Biochemist: The target is a DUF3343 domain-containing protein from Romboutsia, possibly just one domain of it: MNEMYIVSFNSTHHAIRLDKLLSEASVRATTLPTPREITASCGISIRFLYDDIDKVKNTLIENSVEYKGIYKITRLENGSKKVENID

The starting binder is an antibody Fv, numbered sequentially along each chain: VH: EVQLVESGGGLVQPGGSLRLSCAASGFTVSDDLMHWVRQAPGKGLEWVARIYADSDSTNYADSVKGRFTISADTSKNTAYLQMNSLRAEDTAVYYCARADYFSMPYHLDYWGQGTLVTVSS VL: DIQMTQSPSSLSASVGDRVTITCRASQDLYSTLAWYQQKPGKAPKLLIYSASTLQSGVPSRFSGSGSGTDFTLTISSLQPEDFATYYCQQYYRQLFTFGQGTKVEIK

A model of the two together, with the target as the first chain:
């Protein structure tokens, strides 16, 4: 595994809200610690599958969930992480 | 080759303290999730704590919150479990284990051989 | 808090038997479930992750199935080295919980 897709937050409340909403919509998602490269005040991010990105974005918009950004995280050969905002 | 070696177990009286170490090789501790899992004699496995040292993110089982502290020293490639206010029910073999941060889901793919902690008067 | 219940707590079987162990979760895990094997005096060994994916080096007689709340570990033809205790473990939302274990004993 060399890449993943996450939503990051500045509010733990909104992170928990999105996690619940995606679970109710049967969207596969899990929480993980926010990587160091993302400056966010909430240490919890939500990882999802890229095929679900439109469903995740629609859930955020339709439910007014506040978030910091949507990112693609790539593990490089030297062990460091490349962070791309894909929102 | 990934290897995890625990140390620091021993006999301690109730209310005492002990620090466990988990020396890692074959990967960088700060790149992944490090866990402590314990097993009381004759009992099942119980998750204790997790650290993602990259962002200093920690999480604890309710049974140990406020008494145990998980930490890591990146320069020594080692995770630690500081155990304070020990109780008889903390008696167990303590394993450290790893989860690959990029794996979904976060299963524990490598385990150490464990270190025994005995809390007894 | 997610509770994990394994069934049975123990079973006796003969070499060559098909063995089935179940794990039930109190909440939907999707496929975020792993199975571990532990022999006396040894650390647990990962067998299966993502409910059905075999870990590298694990014999193909082991298989996992299920999603949601009901999961099964199957050993298609029990071998002498398979007498051990088996644990399921959930890791959904970083709430790491093990089942209580299933001891597989020689008949």
């Amino acid at each position: 595994m060399n890449e993943m897709y996450i939503v990051s937050f500045n509010s733990t409340h909104h992170a928990i809200r999105l996690d619940k909403l995606l679970s109710e919509a049967s969207v596969r998602a899990t929480t993980l610690p926010t990587p160091r490269e993302i400056t966010a005040s909430c240490g919890i991010s939500i990882r999802f599958l890229y095929d679900d990105i439109d469903k995740v974005k629609n859930t955020l918009i339709e439910n007014s969930v506040e978030y910091k950004g949507i990112y693609k995280i790539t593990r490089l050969e030297n062990g460091s992480k490349k962070v791309e905002n894909i929102d | 080759e990934v290897q995890l070696v625990e140390s620091g177990g021993g006999l301690v009286q109730p209310g005492g303290s002990l620090r466990l170490s988990c020396a890692a090789s074959g990967f960088t501790v700060s790149d992944d999730l490090m866990h402590w899992v314990r097993q009381a004699p004759g009992k099942g496995l119980e998750w204790v704590a997790r650290i993602y040292a990259d962002s200093d993110s920690t999480n604890y089982a309710d049974s140990v919150k406020g008494r145990f502290t998980i930490s890591a020293d990146t320069s020594k490639n080692t995770a630690y479990l500081q155990m304070n206010s020990l109780r008889a029910e903390d008696t167990a073999v303590y394993y450290c284990a790893r989860a690959d941060y990029f794996s979904m889901p976060y299963h524990l793919d490598y385990w150490g051989q464990g270190t025994l902690v005995t809390v007894s008067s | 808090d997610i509770q994990m219940t394994q069934s049975p707590s123990s079973l006796s079987a003969s070499v060559g038997d098909r063995v089935t162990i179940t794990c039930r979760a109190s909440q939907d895990l999707y496929s975020t479930l792993a199975w571990y094997q532990q022999k006396p005096g040894k650390a647990p060994k990962l067998l299966i992750y993502s409910a059905s994916t075999l870990q590298s080096g694990v014999p193909s007689r082991f298989s996992g199935s299920g999603s949601g709340t009901d999961f099964t570990l199957t050993i298609s033809s029990l071998q002498p080295e398979d007498f051990a205790t088996y644990y399921c473990q959930q890791y959904y939302r970083q709430l790491f919980t093990f089942g209580q274990g299933t001891k597989v004993e020689i008949k």

Where does it sit?

Structural biologist: Mainly along the target's Arg28 to Arg36 stretch, with CDR-H3 reaching Met4, Arg47 and Ile73 to Arg75. Residues marked VH or VL are the binder's; all others are the target's. Nothing here has been made or assayed, so structures and binding effects alike are predictions.

Biochemist: What comes of VH Ser30→Asn in CDR-H1 with VH Met104→Tyr in CDR-H3?

Structural biologist: The calculation favors the pair, which becomes the running best. VH position 30 has no steady contact either way. VH Tyr104 keeps the methionine's contacts with Thr30 and Arg47 but loses Arg28 and Ala29, while VH Tyr106 gains a hydrogen bond to Arg47. That bond may help, but neither mutation is isolated.

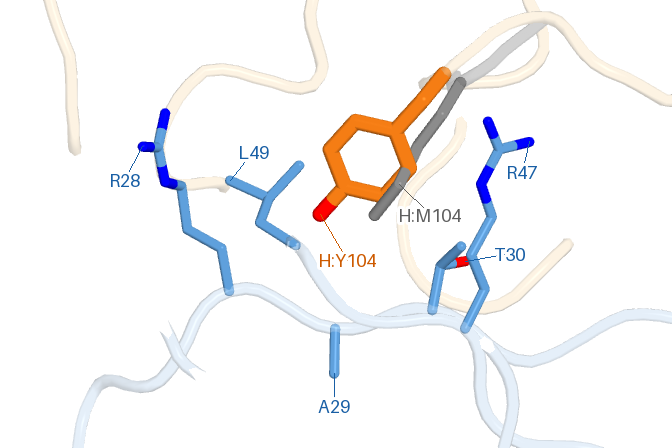
VH Met104→Tyr near Arg28, Thr30 and Arg47, with the old side chain gray, the new one orange and target residues blue. Only one of the repeated predictions is pictured each time, with dashes for its possible hydrogen bonds; the text counts only contacts that most of the models share.

Biochemist: Next come VL Tyr30→Phe and VL Thr32→Asp, both in CDR-L1.

Structural biologist: Predicted binding is improved, and both carry forward. VL Phe30 adds Val27 to its neighbors Ser26 and Arg28. VL Asp32 forms a salt bridge with Arg28, where threonine had no steady partner. VH Tyr104 also reaches Arg28, so surrounding that arginine with rings and an opposite charge plausibly helps.

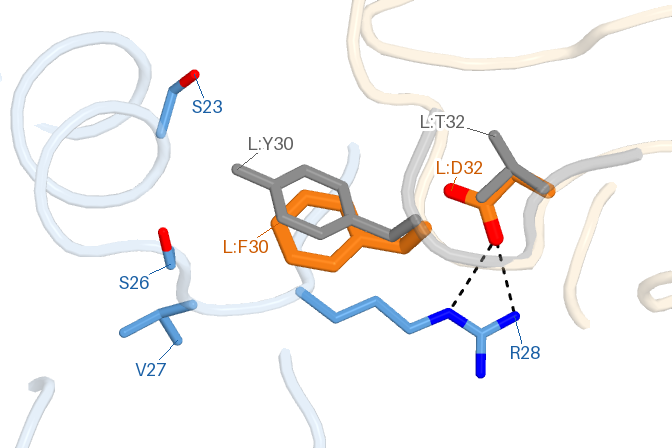
VL Tyr30→Phe and VL Thr32→Asp beside Ser26, Val27 and Arg28.

Biochemist: What about VH Ser55→Thr in CDR-H2, VH Asp100→Ala and VH Tyr106→Leu in CDR-H3, and VL Arg93→Ser in CDR-L3?

Structural biologist: That set underperforms the running best in silico. VH Ala100 cannot keep the salt bridge to Arg75, nor VL Ser93 the one to Asp19. VH Thr55 loses the hydrogen bond to Thr34's backbone, and VH Leu106 the one to Arg47. The combined loss of polar partners probably costs.

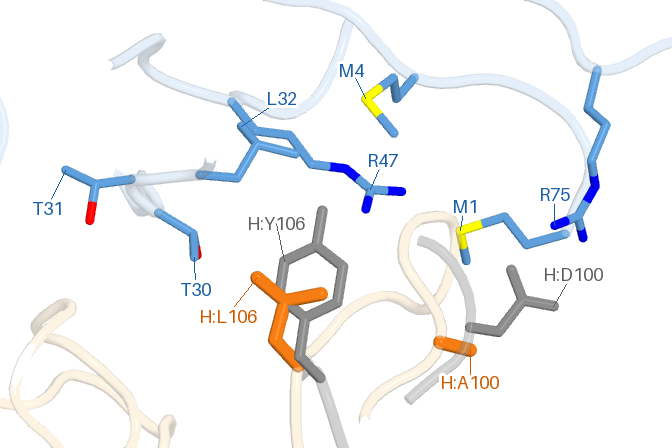
VH Tyr106→Leu and VH Asp100→Ala, with Leu32, Arg47 and Arg75.

Biochemist: And VH Tyr52→Glu, VH Tyr104→Val, VL Asp32→Trp and VL Gln94→Gly?

Structural biologist: They are strongly disfavored. The model cannot place this binder reliably, so its new contacts are unknown. The mutations remove rings that lay against Pro33 and Arg47, the acid paired with Arg28, and a side chain touching Thr31.

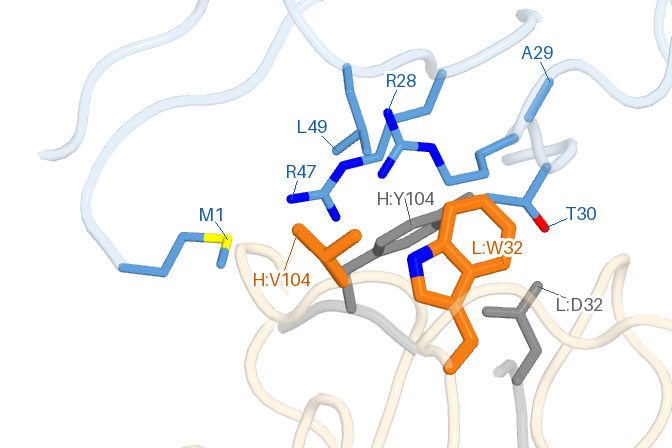
VH Tyr104→Val and VL Asp32→Trp, with Arg28, Thr30 and Arg47.

Biochemist: How does the running best take VH Ser55→Phe, VH Phe102→Trp, VH Tyr106→Thr and VL Ser31→Tyr?

Structural biologist: Predicted binding is greatly reduced. VH Trp102 stays against Met4 and Ile73 but loses Asn2 and Glu3, perhaps fitting less well. VH Thr106 lets go of the target, and CDR-H2 loses hydrogen bonds to Thr34, Arg36 and Lys81. New contacts, VH Phe55 with Arg36 and VL Tyr31 with Arg28, do not compensate.

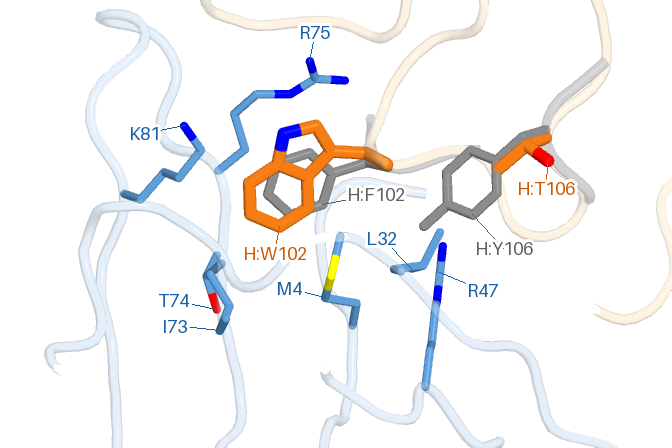
VH Phe102→Trp and VH Tyr106→Thr, with Met4, Leu32, Arg47 and Ile73.

Biochemist: The target has several arginines here. What do VH Asp54→Thr and VH Tyr104→Glu do?

Structural biologist: They are computed to be highly unfavorable. VH Asp54 formed salt bridges with Arg36 and Lys81 and hydrogen-bonded to Arg36's backbone; threonine merely rests against Arg36. VH Glu104 only grazes Arg28 and Arg47, giving up the ring's broad contact. An acid near arginines does not guarantee a salt bridge.

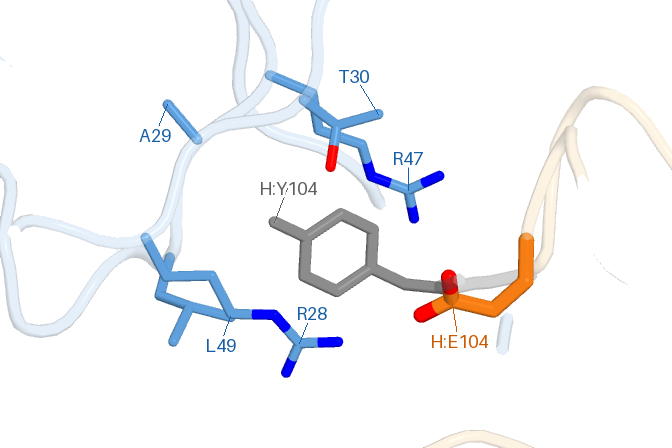
VH Tyr104→Glu near Arg28, Arg47 and Leu49.

Biochemist: Suppose the mutations are VH Asp54→Glu and VH Tyr106→Ala.

Structural biologist: That design underperforms by a wide margin. The longer acid keeps the Lys81 salt bridge but loses the one to Arg36, and remains near the like-charged Glu37. VH Ala106 loses both Leu32 and Arg47. Either mutation could be responsible.

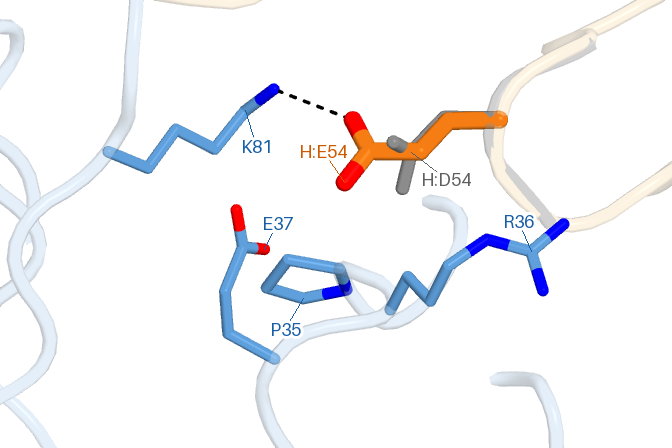
VH Asp54→Glu among Arg36, Glu37 and Lys81.

Biochemist: What about VH Tyr106→Leu with VL Tyr91→Ser, VL Tyr92→Lys and VL Gln94→Met in CDR-L3?

Structural biologist: This combination outperforms in silico and becomes the running best. VL Lys92, replacing a tyrosine without steady contacts, forms a salt bridge with Asp19 and hydrogen bonds with the Ala29 and Thr31 backbones. VL Met94 extends past Thr31 to Leu32, Pro33 and Ile44, a nonpolar patch suited to its flexible, greasy side chain. VL Ser50 also gains a hydrogen bond to Arg28. These gains seem to outweigh the hydrogen bonds given up by VH Leu106 and VL Ser91, which only skim the target.

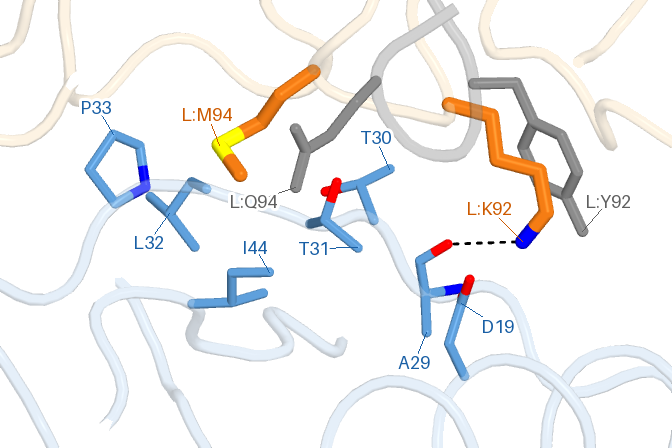
VL Gln94→Met and VL Tyr92→Lys, with Asp19, Thr31, Pro33 and Ile44.

Biochemist: From there, how do VH Tyr104→Phe and VL Ser91→Pro fare?

Structural biologist: Predicted binding is essentially unchanged, so the running best stays. VH Phe104 keeps the tyrosine's neighbors and adds Ala29, suggesting the hydroxyl is dispensable. VL Pro91, like serine, just brushes Thr30.

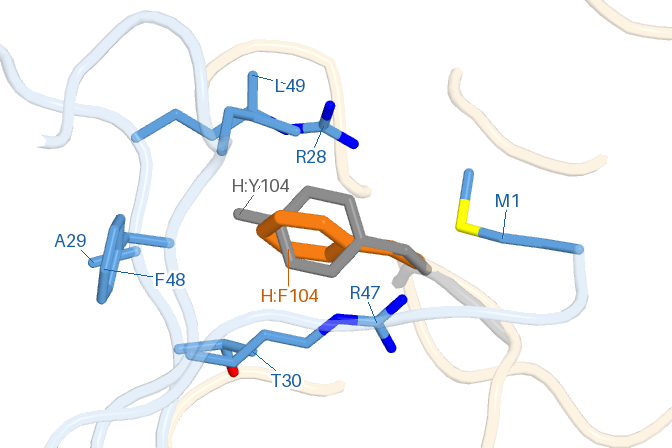
VH Tyr104→Phe with Met1, Arg28, Ala29 and Arg47.

Biochemist: And VH Ser55→Thr with VL Arg93→Asn?

Structural biologist: The calculation has no real preference, and neither is kept. The hydrogen bond to Thr34 and VL Arg93's salt bridge both go, as does VH Asp54's bridge to Lys81. VL Lys92 still pairs with Asp19, which may make a second positive charge redundant.

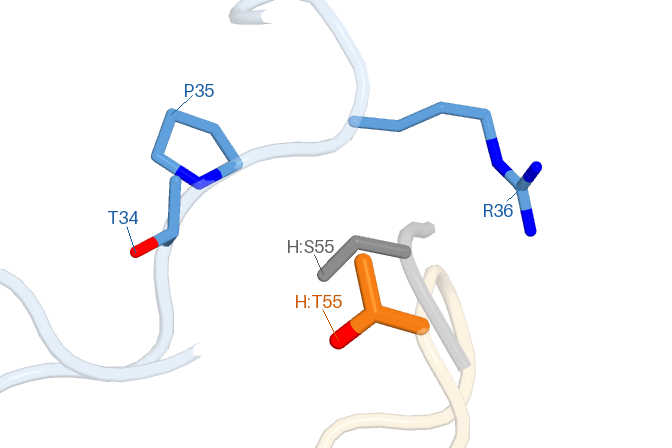
VH Ser55→Thr beside Thr34, Pro35 and Arg36.

Biochemist: What of VL Phe30→Tyr, VL Ser31→Gly, VL Asp32→Thr and VL Met94→Gln?

Structural biologist: They are computed to be roughly neutral and are left behind. The Val27 contact and Arg28 salt bridge disappear. VL Gln94 misses Ile44, though it retains Thr31, Leu32 and Pro33. A new hydrogen bond from VL Lys92 to Ser23 may compensate, but the lost contacts look less essential than their arrival suggested.

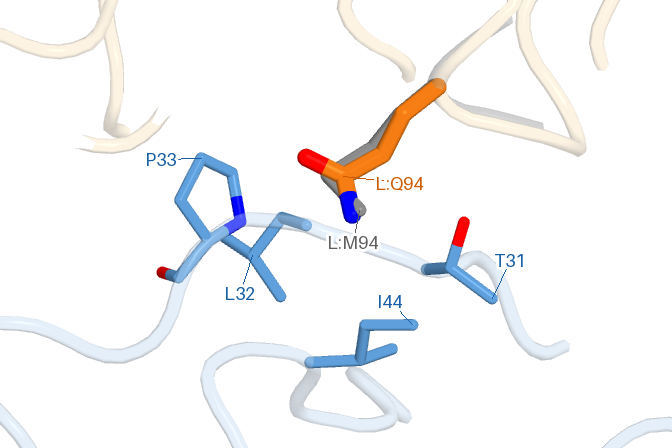
VL Met94→Gln with Thr31, Leu32, Pro33 and Ile44.

Biochemist: How about VL Ser50→Gln in CDR-L2 with VL Lys92→Thr?

Structural biologist: The result is about level in silico, leaving the running best in place. VL Gln50 loses the hydrogen bond to Arg28. VL Thr92 trades the lysine's interactions for a backbone hydrogen bond to Thr30. VL Arg93 remains to pair with Asp19, again suggesting that one positive charge suffices.

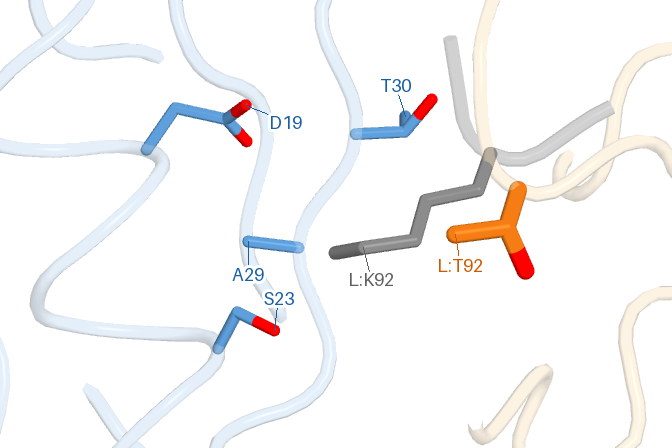
VL Lys92→Thr near Asp19, Ala29 and Thr30.

Biochemist: Now take VH Arg50→Ser, VH Tyr52→Asp and VH Ser57→Thr in CDR-H2, plus VL Asp32→Gln.

Structural biologist: The calculation strongly disfavors them. VH Ser50 loses a faint contact with Pro33, which VH Thr57 now touches more firmly. VH Asp52 keeps Pro33 but loses Pro35 and the hydrogen bond to Lys81, and VL Gln32 cannot form the Arg28 salt bridge. Losing that bridge was tolerated earlier, so I suspect CDR-H2: a small acid replaces a ring against prolines poorly.

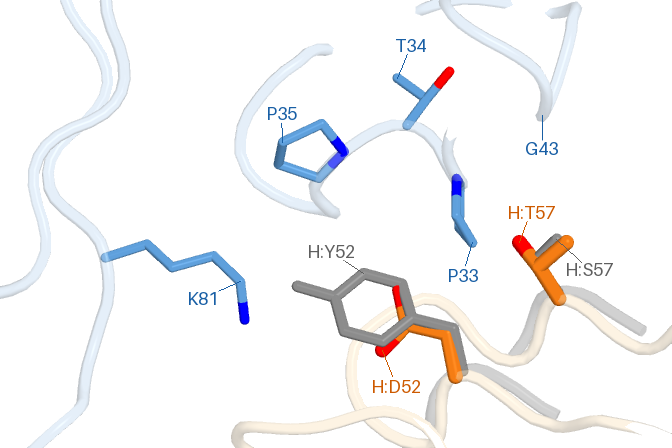
VH Tyr52→Asp and VH Ser57→Thr, with Pro33, Pro35 and Lys81.

Biochemist: What happens with VH Asp54→Trp and VH Tyr104→Gln?

Structural biologist: Predicted binding holds about steady, and the running best stands. VH Trp54 gives up the salt bridges but lies against Arg36, Glu37 and Lys81. It hydrogen-bonds to Glu37, which aspartate would tend to repel. VH Gln104 retains only Arg47, now with a hydrogen bond. Each may be tolerable, or one may offset the other.

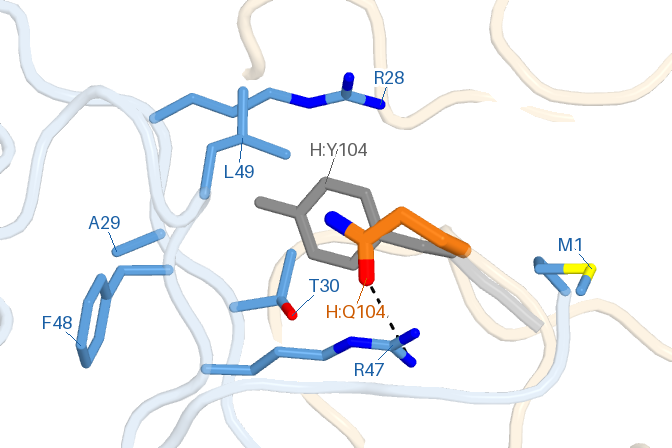
VH Tyr104→Gln near Arg28, Thr30 and Arg47.

Biochemist: And VH Asp32→Glu, VH Asp54→Ser, VH Tyr101→Asn and VL Met94→Phe?

Structural biologist: Predicted binding drops sharply, even though VH Glu32 in CDR-H1 gains a salt bridge with Arg75. VH Asn101 abandons the tyrosine's contacts with Met4, Leu32 and Pro33. VL Phe94 loses Pro33 and Ile44, and VH Ser54 keeps only a hydrogen bond to Arg36. Uncovering that nonpolar surface is a plausible cause.

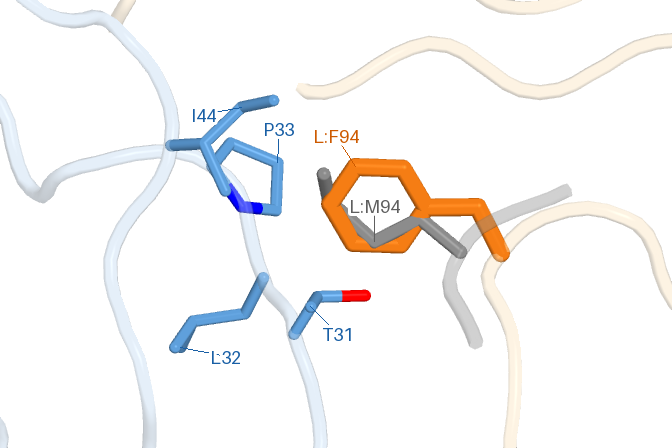
VL Met94→Phe with Thr31, Leu32, Pro33 and Ile44.

Biochemist: What about VH Tyr104→Met with VL Phe30→Tyr?

Structural biologist: They make little computed difference and are not adopted. VH Met104 covers most of the ring's neighbors, missing Thr30. VL Tyr30 touches only Arg28, which gains a hydrogen bond from VL Ser31. Both restore starting residues, so neither replacement seems essential in this background.

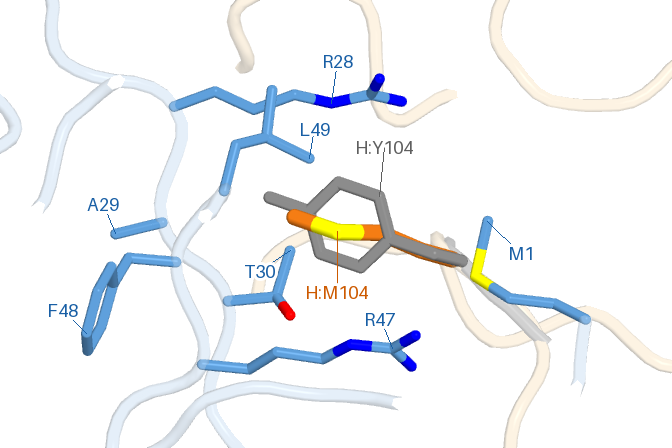
VH Tyr104→Met with Met1, Arg28, Arg47 and Leu49.

Biochemist: Which design is best overall?

Structural biologist: The one from the eighth step, carrying VH Asn30, Tyr104 and Leu106 and VL Phe30, Asp32, Ser91, Lys92 and Met94. It far outperforms the start in silico, with a confidently modelled interface: VH: EVQLVESGGGLVQPGGSLRLSCAASGFTVNDDLMHWVRQAPGKGLEWVARIYADSDSTNYADSVKGRFTISADTSKNTAYLQMNSLRAEDTAVYYCARADYFSYPLHLDYWGQGTLVTVSS VL: DIQMTQSPSSLSASVGDRVTITCRASQDLFSDLAWYQQKPGKAPKLLIYSASTLQSGVPSRFSGSGSGTDFTLTISSLQPEDFATYYCQQSKRMLFTFGQGTKVEIK

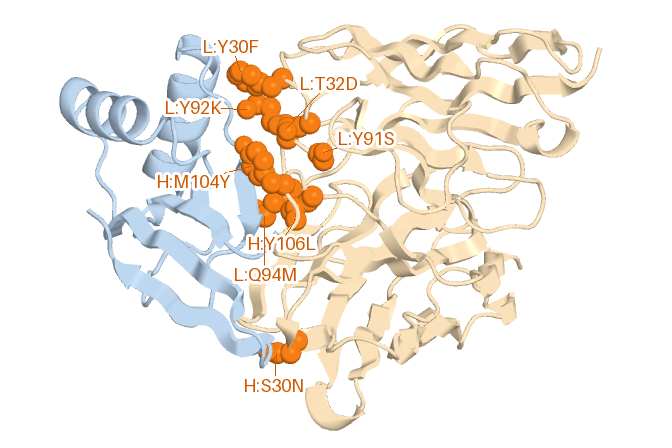
The whole final complex, target pale blue and binder pale orange, with side chains that differ from the start as orange spheres.

Biochemist: So what does this target want?

Structural biologist: Mutations always came in groups, so single-position preferences are inferences. The predictions favor an aromatic core: VH Tyr52 against Pro33 and Pro35, VH Tyr101 over Met4 and Leu32, and VH Phe102 between Met4 and Ile73 to Arg75. VL Met94 extends that cover to Ile44, though glutamine is tolerated.

Around the core they favor complementary charges: VH Asp54 by Arg36 and Lys81, VH Asp100 by Arg75, and a basic residue at VL 92 or 93 for Asp19. VL Asp32 suits Arg28 but appears optional, and tryptophan can stand in at VH 54. VH 104 accepts tyrosine, phenylalanine, methionine or glutamine.

The predictions argue against replacing the core aromatics or shedding several polar contacts at once. Glutamate, threonine or serine at VH 54, valine or glutamate at VH 104, and alanine or threonine at VH 106 appear only in strongly disfavored designs.